Student: How does an antibody grip a mostly helical surface where small hydrophobic side chains sit among aspartates and other polar groups? The target is the actinorhodin polyketide synthase acyl carrier protein from Catellatospora.

Target: MSTMSEFTIEDVRRVLRDVAGASSVDLDGDISQTSFADLGYDSLALLETTARLQRDLSIKLPDDAVLAIRTPAQLIDLVGTARSVRS

Starting Fv: VH: EVQLVQSGAELKKPGESLKISCKASGYIFILVWMVWVRQMPGEGLEWMGSIFPVLLVERYSLSFEGRVTFSVDKSTTTAYLQWSSLKVSDSAIYYCARKELFPYIPGELDPWGQGTLVTVSS VL: DIVMTQSPSSLSASVGDRVTITCRASQSIGNKVNWYQQKPGKAPKVLIYAASNRPSGIPSRFSGSGSGSHFTLTISSLQPEDFATYYCQEYRSPEEPTFGQGTKVEIK

The predicted pose of the binder on its target:
């Protein structure tokens, strides 16, 4: 893959499954506006998710951004924007 | 309720500086793009550029790059549009607008501020 | 950059007429078009998002269609309050929305 692809809802699903293991909540539905708490992911799981994304995508996310995230849609926008400023 | 309240009308002379504001409330300000749009008298809408507050990422259209500066104050949830040296051709109404979150509110601008009329005349 | 070309630039129609406004993108953008209404002295208001979806509170006489590079906004029965300028707006670029030049709708 010669160019970075968009960070999508499917990428969020994949990372959430990898980090927190199996979840009782169906991640295949329309989850973009559902809070991570309502999806069964606590603050520790979210911190681990964002730490992994920073590492895997070679991006930096400020602490106030990480603490403010509530939904997959917000995470997609944050990560996508952070990647767009890399050269 | 999400609101964007812009600063009042400005009457300026060419060469003067100006900073106009857009106060946001009712949403998580730092996680959402703020967009600036110009509308010259009797003309259409022009995207000027955008700022993502938490990362301070600024995007400028080619027409406005180097002509204006965007900034934010996270503590007051306020976005700013600034000129260092106004021209008569900068006379227009300037709107701020919130860019809705991807992917299920796909890039629509809602809400908009009420607009700030800037008049530059010698 | 994506160029959005609207047509017509203006039109006159009677109350009750069906009005169609088109917007062409310079490259394929899927369904990534929004439509706005702007009345004189007011900020624009969203009418249609993602080419064809109508937000709550927008009258059913407004509809959008199209995909790829050709999009339409239709007002099925023009009302007196529909005097306004209508803009399409693309958002395929991640952070850089662009607008068509607008279509002014006047009632005869």
């Amino acid at each position: 893959m010669s160019t970075m692809s968009e960070f999508t809802i499917e990428d969020v699903r994949r990372v959430l499954r990898d980090v927190a293991g199996a979840s009782s909540v169906d991640l295949d539905g329309d989850i973009s506006q559902t809070s991570f708490a309502d999806l069964g992911y606590d603050s520790l799981a979210l911190l681990e998710t964002t730490a992994r994304l920073q590492r895997d995508l070679s991006i930096k996310l400020p602490d106030d951004a990480v603490l403010a995230i509530r939904t997959p849609a917000q995470l997609i926008d944050l990560v996508g924007t952070a990647r767009s400023v890399r050269s | 309720e999400v609101q964007l309240v812009q600063s009042g009308a400005e009457l300026k002379k060419p060469g003067e500086s100006l900073k106009i504001s857009c106060k946001a409330s009712g949403y998580i300000f730092i996680l959402v793009w703020m967009v600036w749009v110009r509308q010259m008298p009797g003309e259409g809408l022009e995207w000027m550029g955008s700022i993502f507050p938490v990362l301070l990422v600024e995007r400028y259209s080619l027409s406005f790059e180097g002509r204006v500066t965007f900034s934010v104050d996270k503590s007051t949830t306020t976005a700013y549009l600034q000129w260092s040296s106004l021209k008569v051709s900068d006379s227009a109404i300037y709107y701020c607008a919130r860019k809705e979150l991807f992917p299920y509110i796909p890039g629509e601008l809602d809400p908009w501020g009420q607009g700030t009329l800037v008049t530059v005349s010698s | 950059d994506i160029v959005m070309t609207q047509s017509p630039s203006s039109l006159s129609a009677s109350v009750g007429d069906r009005v169609t406004i088109t917007c062409r993108a310079s490259q394929s953008i899927g369904n990534k078009v929004n439509w706005y209404q702007q009345k004189p002295g007011k900020a624009p208001k969203v009418l249609i998002y993602a080419a064809s979806n109508r937000p709550s509170g927008i009258p059913s006489r407004f509809s959008g269609s199209g995909s790829g590079s050709h999009f339409t906004l239709t007002i099925s029965s023009l009302q007196p309050e529909d005097f306004a300028t209508y803009y399409c707006q693309e958002y395929r670029s991640p952070e850089e929305p662009t607008f068509g030049q607008g279509t002014k709708v006047e009632i005869k």

Tutor: It has to cover nonpolar surface without leaving buried polar groups unpaired. Every structure and binding effect here is computed, not measured. HC and LC mark the antibody's heavy and light chains, each numbered sequentially, and unmarked residues are the target's. Each candidate is built on the best design so far, the reference.

Student: Any binding benefit from HC isoleucine 28 to serine, leucine 31 to proline and phenylalanine 102 to leucine? HC Ile28 grazes Arg70, HC Leu31 covers Ala65, Ala68, Ile69 and Gln74, and HC Phe102 meets Ile76.

Tutor: None. They're a large predicted liability, with no reliable pose. Lost hydrophobic bulk or a proline-distorted loop could be responsible.

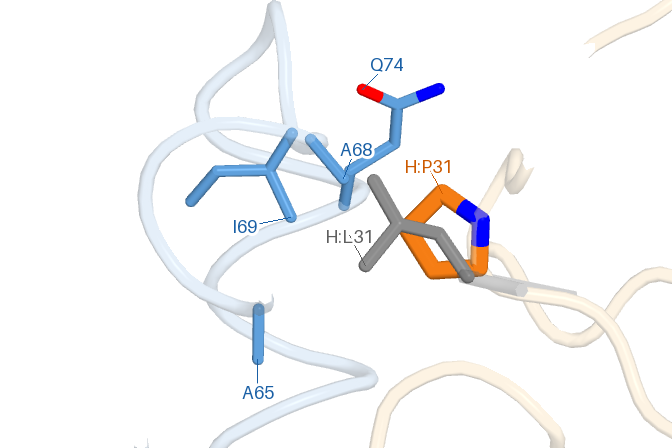
HC leucine 31 to proline beside Ala65, Ala68, Ile69 and Gln74, with the old side chain gray, the new orange and the target blue. These views use one predicted model apiece and draw its polar contacts as dashes; the text counts only contacts that most of the models share.

Student: Do HC arginine 59 to phenylalanine and leucine 101 to serine hurt or help? The arginine hydrogen-bonds to Ser84, and the leucine rests against Gln74.

Tutor: Neither, by prediction, so the reference stays. HC Ser101 hydrogen-bonds to Asp77, while HC Phe59 only brushes Val85 and HC Trp33 loses its bond to Thr81. Gains and losses may cancel.

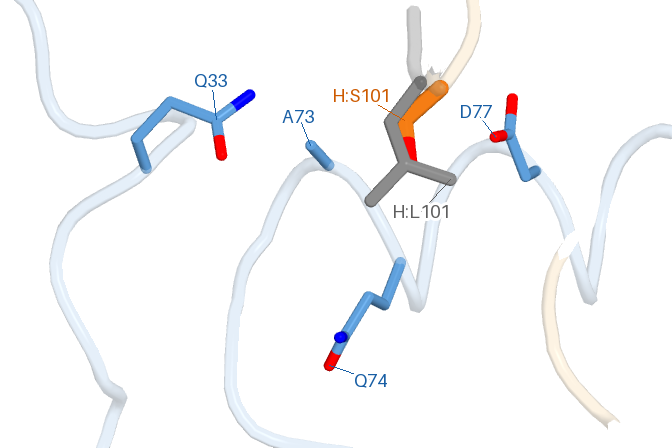
HC leucine 101 to serine near Ala73, Gln74 and Asp77.

Student: How would you classify HC leucine 31 to valine, proline 103 to leucine and tyrosine 104 to arginine? The original leucine covers the Ile69 patch, and the other two touch Ser32.

Tutor: Affinity-reducing, as modelled. HC Val31 lets go of Ala68, and HC Leu103 and HC Arg104 only skim the target. Thinner packing probably costs binding.

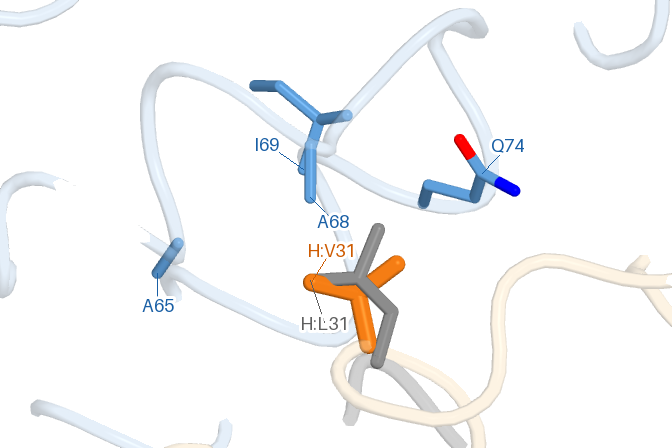
HC leucine 31 to valine beside Ala65, Ala68, Ile69 and Gln74.

Student: Would HC isoleucine 30 to valine, leucine 101 to glycine and proline 103 to tryptophan bind less well? The isoleucine contacts Asp64 and Ala68, the leucine Gln74, the proline Ser32.

Tutor: Yes, far less well in the prediction, and no dependable complex emerges. Glycine may loosen the loop while tryptophan crowds it.

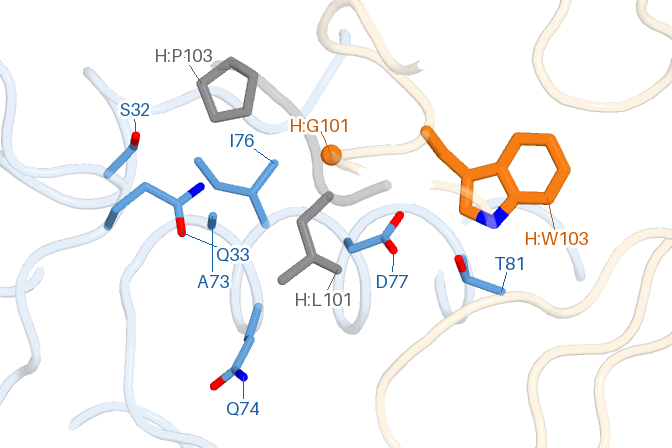
HC proline 103 to tryptophan and leucine 101 to glycine, overlaid on the reference pose near Ser32, Gln74 and Asp77.

Student: Is a candidate with HC valine 54 to histidine and proline 103 to histidine predicted to bind more strongly? The valine lies against Asp64 and Ala65, the proline against Ser32.

Tutor: No, it appears much weaker, and its placement is uncertain. The larger, polar rings may fit poorly.

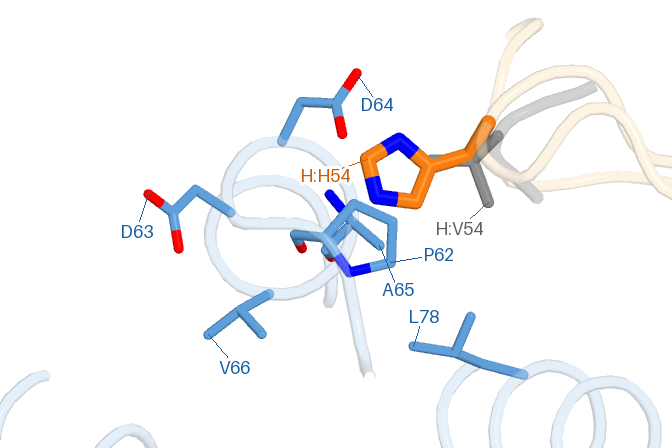
HC valine 54 to histidine, overlaid on the reference pose near Pro62, Asp64 and Ala65.

Student: Any benefit from HC isoleucine 30 to lysine and leucine 31 to tyrosine? Both old side chains cover the surface around Ala68.

Tutor: None. The predicted loss is large, with no trustworthy pose. This patch may prefer aliphatic groups to charged or aromatic ones.

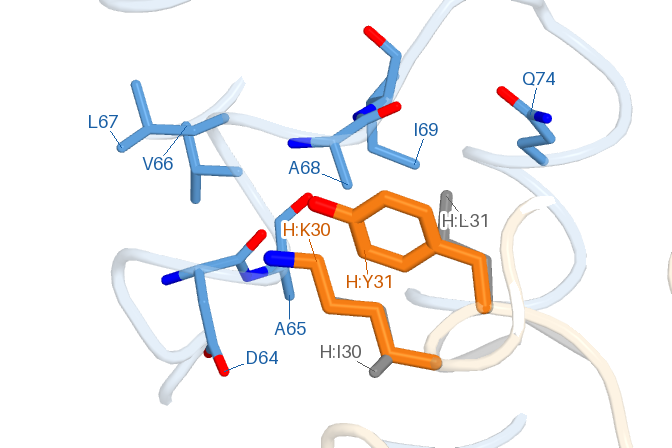
HC leucine 31 to tyrosine and isoleucine 30 to lysine, overlaid on the reference pose near Asp64, Ala68 and Ile69.

Student: Do HC isoleucine 30 to methionine, leucine 101 to aspartate and phenylalanine 102 to methionine hurt or help? The originals touch Asp64 and Ala68, Gln74, and Ile76, respectively.

Tutor: They hurt predicted binding badly, leaving no clear arrangement. Repulsion between the new aspartate and Asp77 is one possibility.

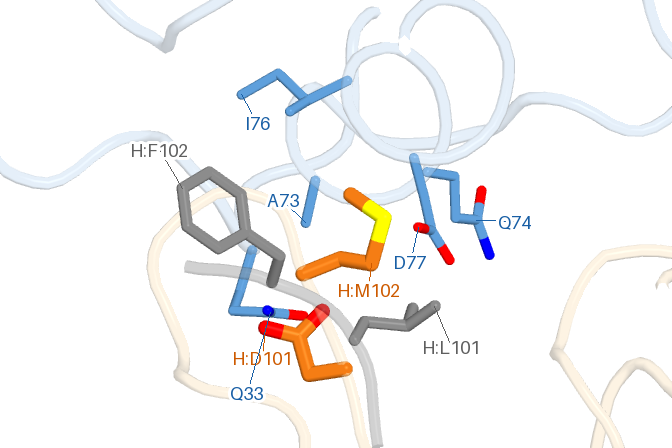
HC phenylalanine 102 to methionine and leucine 101 to aspartate, overlaid on the reference pose near Gln74, Ile76 and Asp77.

Student: Classify HC phenylalanine 52 to tyrosine and leucine 101 to asparagine, with LC proline 94 to lysine. The phenylalanine covers Asp77, Leu78 and Thr81, the leucine meets Gln74, and the proline has no stable contact.

Tutor: Predicted affinity-enhancing, and this becomes the reference. HC Tyr52 keeps the ring's contacts and adds a hydrogen bond to the Leu78 backbone. HC Asn101 touches only lightly and LC Lys94 finds no steady partner, so the hydroxyl is a plausible contributor, though not isolated.

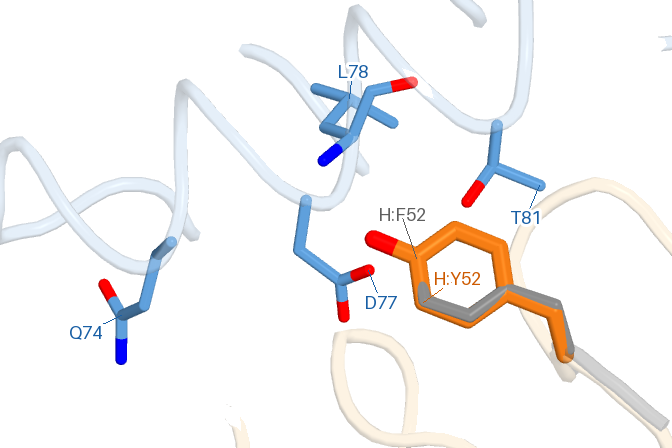
HC phenylalanine 52 to tyrosine beside Asp77, Leu78 and Thr81.

Student: Would HC isoleucine 28 to threonine and asparagine 101 to aspartate bind less well? The isoleucine grazes Ala68, Arg70 and Gln74, and the asparagine Ala73, Gln74 and Asp77.

Tutor: Yes, far less well as computed, with no convincing pose. Again a carboxylate near Asp77 is suspect, though again it isn't the only mutation.

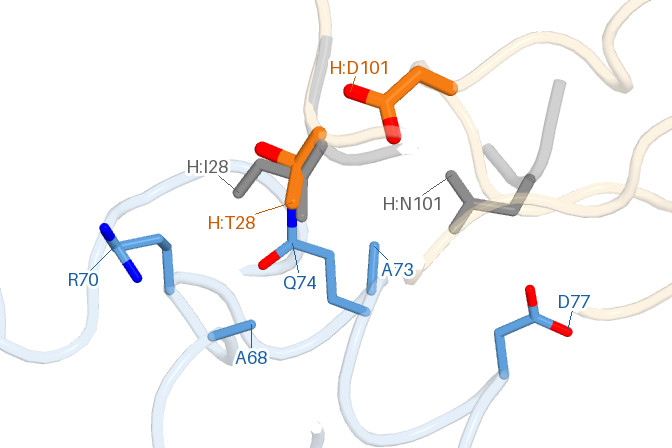
HC asparagine 101 to aspartate and isoleucine 28 to threonine, overlaid on the reference pose near Arg70, Gln74 and Asp77.

Student: Is HC leucine 31 to valine with LC glutamate 95 to tryptophan predicted to bind more strongly? The leucine covers the Ile69 patch, while the glutamate lacks a steady partner.

Tutor: Yes, it appears stronger, and both mutations carry forward. HC Val31 holds Ala68, Ile69 and Gln74, and LC Trp95 brushes Ser84. HC Ile28 settles against Arg70 and HC Asn101 against Ala73. This valine also appears in a losing candidate, so context probably matters.

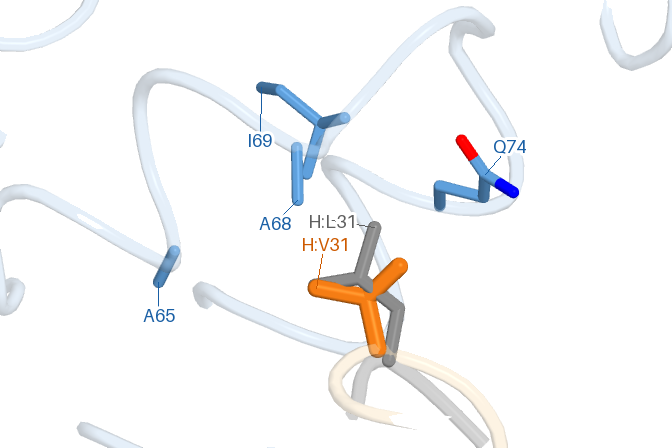
HC leucine 31 to valine near Ala65, Ala68, Ile69 and Gln74.

Student: Any benefit from HC leucine 55 to phenylalanine and proline 103 to alanine? The leucine nestles among Pro62, Leu78, Thr81 and Ala82, and the proline now has no lasting contact.

Tutor: None. They're a predicted liability. HC Phe55 keeps those neighbours and the HC Ala103 backbone bonds to Asp77, but HC Trp33, HC Val54 and HC Val57 lose Thr81, Asp64 and Val85, respectively. The larger ring may push them away.

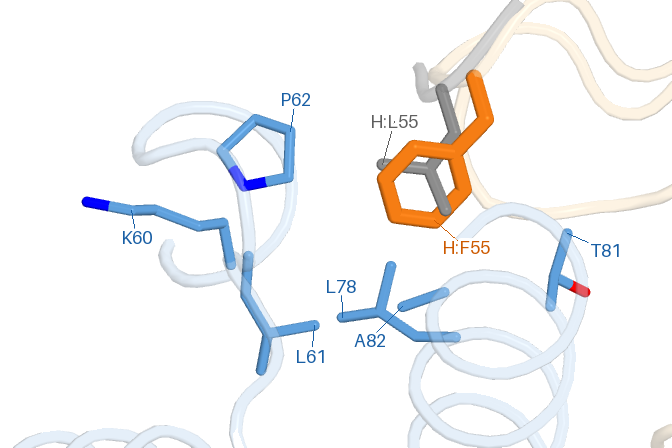
HC leucine 55 to phenylalanine among Pro62, Leu78, Thr81 and Ala82.

Student: Do HC leucine 55 to isoleucine, in that same hollow, and HC tyrosine 104 to tryptophan hurt or help? The tyrosine currently has no stable contact.

Tutor: They hurt predicted binding greatly. HC Trp104 spreads along the helix from Ile76 to Ser84 and hydrogen-bonds to Thr81, but HC Ile55 loses Leu78 and HC Asn101 loses Ala73. The added surface may come at the expense of fit.

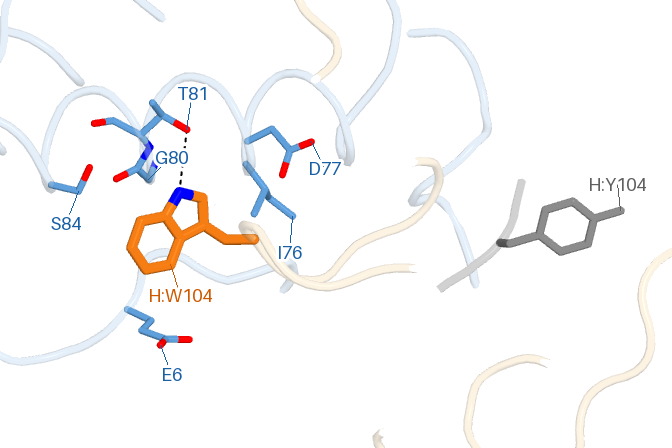
HC tyrosine 104 to tryptophan near Ile76, Asp77, Thr81 and Ser84, with the reference overlaid on the new pose.

Student: Classify HC valine 31 to isoleucine and proline 103 to leucine. The valine touches Ala68, Ile69 and Gln74, and the proline nothing consistently.

Tutor: Affinity-enhancing in the model, making a new reference. HC Ile31 keeps the same partners. HC Leu103 lies against Asp77 and Gly80 and bonds to Asp77 through its backbone, while HC Trp33 regains its Thr81 bond. The loop may sit better, although the same leucine also features in an earlier loss.

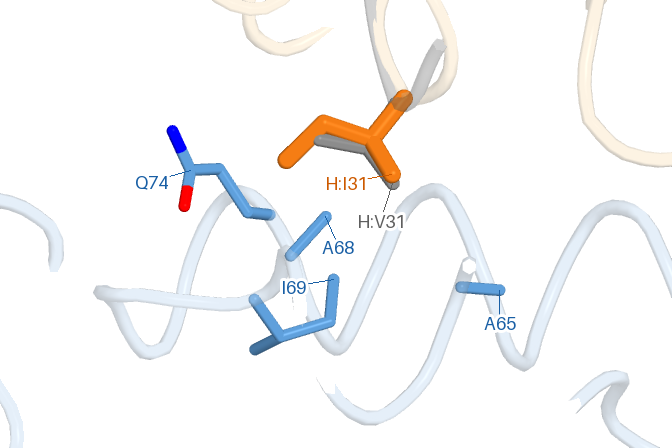
HC valine 31 to isoleucine beside Ala68, Ile69 and Gln74.

Student: Would HC phenylalanine 102 to tyrosine with LC proline 97 to leucine bind less well? The phenylalanine's backbone bonds to Asp77, and the proline has no steady contact.

Tutor: Yes, less well by prediction. HC Tyr102 meets Gln33, and LC Leu97 stays unengaged. HC Asn101 gains a different bond to Asp77, but the loop's backbone bonds to it disappear, which likely explains the loss.

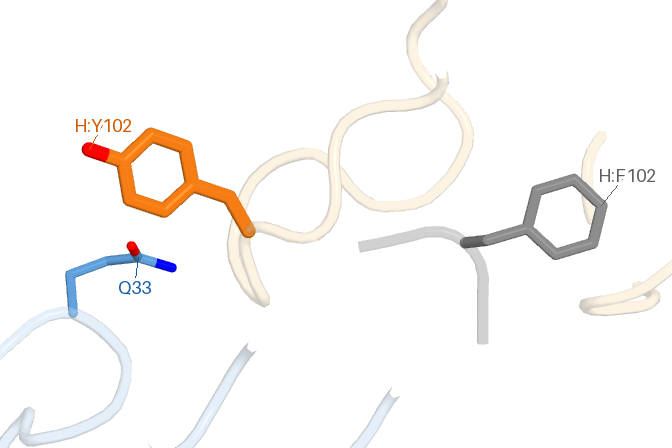
HC phenylalanine 102 to tyrosine near Gln33, with the reference overlaid on the new pose.

Student: Is HC phenylalanine 102 to tyrosine predicted to bind more strongly alongside HC proline 53 to valine and leucine 56 to serine? Neither added position contacts the target steadily.

Tutor: No, it appears comparable, and the reference stays. Those positions remain unengaged, and HC Tyr102 keeps the backbone bond to Asp77. So tyrosine seems tolerable, and the previous loss may involve the LC mutation.

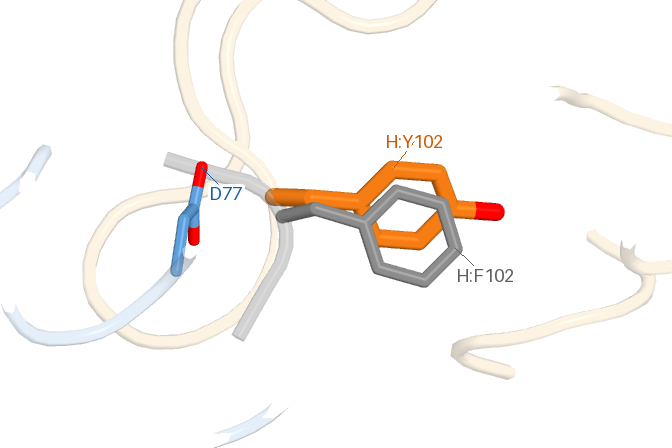
HC phenylalanine 102 to tyrosine beside Asp77.

Student: Any benefit from HC proline 106 to aspartate and LC glycine 30 to serine? Neither original has a lasting target contact.

Tutor: None. They're a computed liability. The replacements make no steady contact either, yet HC Asn101 and HC Leu103 lose their backbone bonds to Asp77. Perhaps the proline supports the loop's shape.

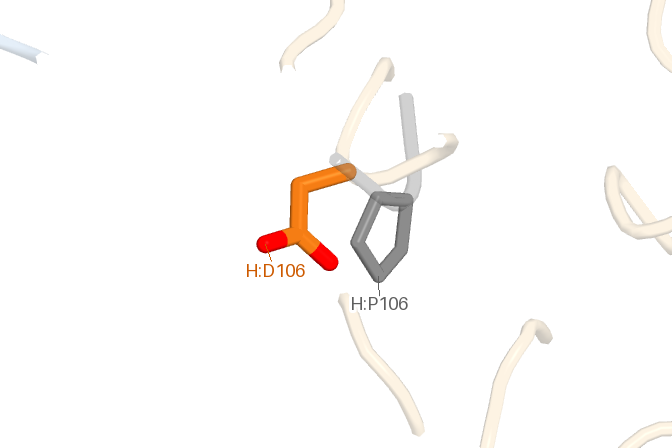
HC proline 106 to aspartate, with no target residue close enough to draw.

Student: Which design comes out best?

Tutor: The one carrying HC Ile31, HC Tyr52, HC Asn101, HC Leu103, LC Lys94 and LC Trp95. It is predicted to bind far better than the start, with a confidently modelled interface.

Sequence: VH: EVQLVQSGAELKKPGESLKISCKASGYIFIIVWMVWVRQMPGEGLEWMGSIYPVLLVERYSLSFEGRVTFSVDKSTTTAYLQWSSLKVSDSAIYYCARKENFLYIPGELDPWGQGTLVTVSS VL: DIVMTQSPSSLSASVGDRVTITCRASQSIGNKVNWYQQKPGKAPKVLIYAASNRPSGIPSRFSGSGSGSHFTLTISSLQPEDFATYYCQEYRSKWEPTFGQGTKVEIK

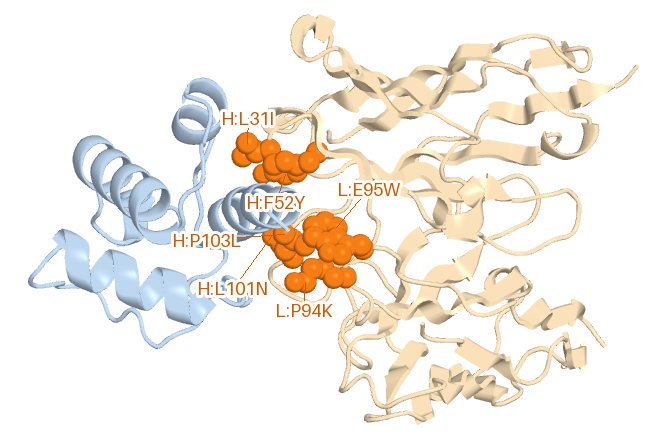
The whole final complex, with the target pale blue, the binder pale orange and side chains that differ from the start as orange spheres.

Student: What does this target want from a binder?

Tutor: The predictions favor aliphatic side chains at HC 28, 30 and 31 over the stretch around Ala68. Around Thr81 they favor HC Trp33 and HC Tyr52, rings that also hydrogen-bond, with HC Leu55 against Leu78 and valines at HC 54 and 57 alongside. Asp77 takes backbone hydrogen bonds from HC 101 to 103, while HC Tyr104 covers Ile9, Ser32, Ala73 and Ile76. HC Lys74 pairs with Asp64, LC Lys94 pairs with Glu6, and LC Trp95 rests on Ser84.

Because the mutations come in groups, individual preferences are inferences. Still, the predictions argue against aspartate at HC 101, proline or tyrosine at HC 31, replacing HC Ile30 or HC Leu55, and changes that pull the HC loop's backbone away from Asp77.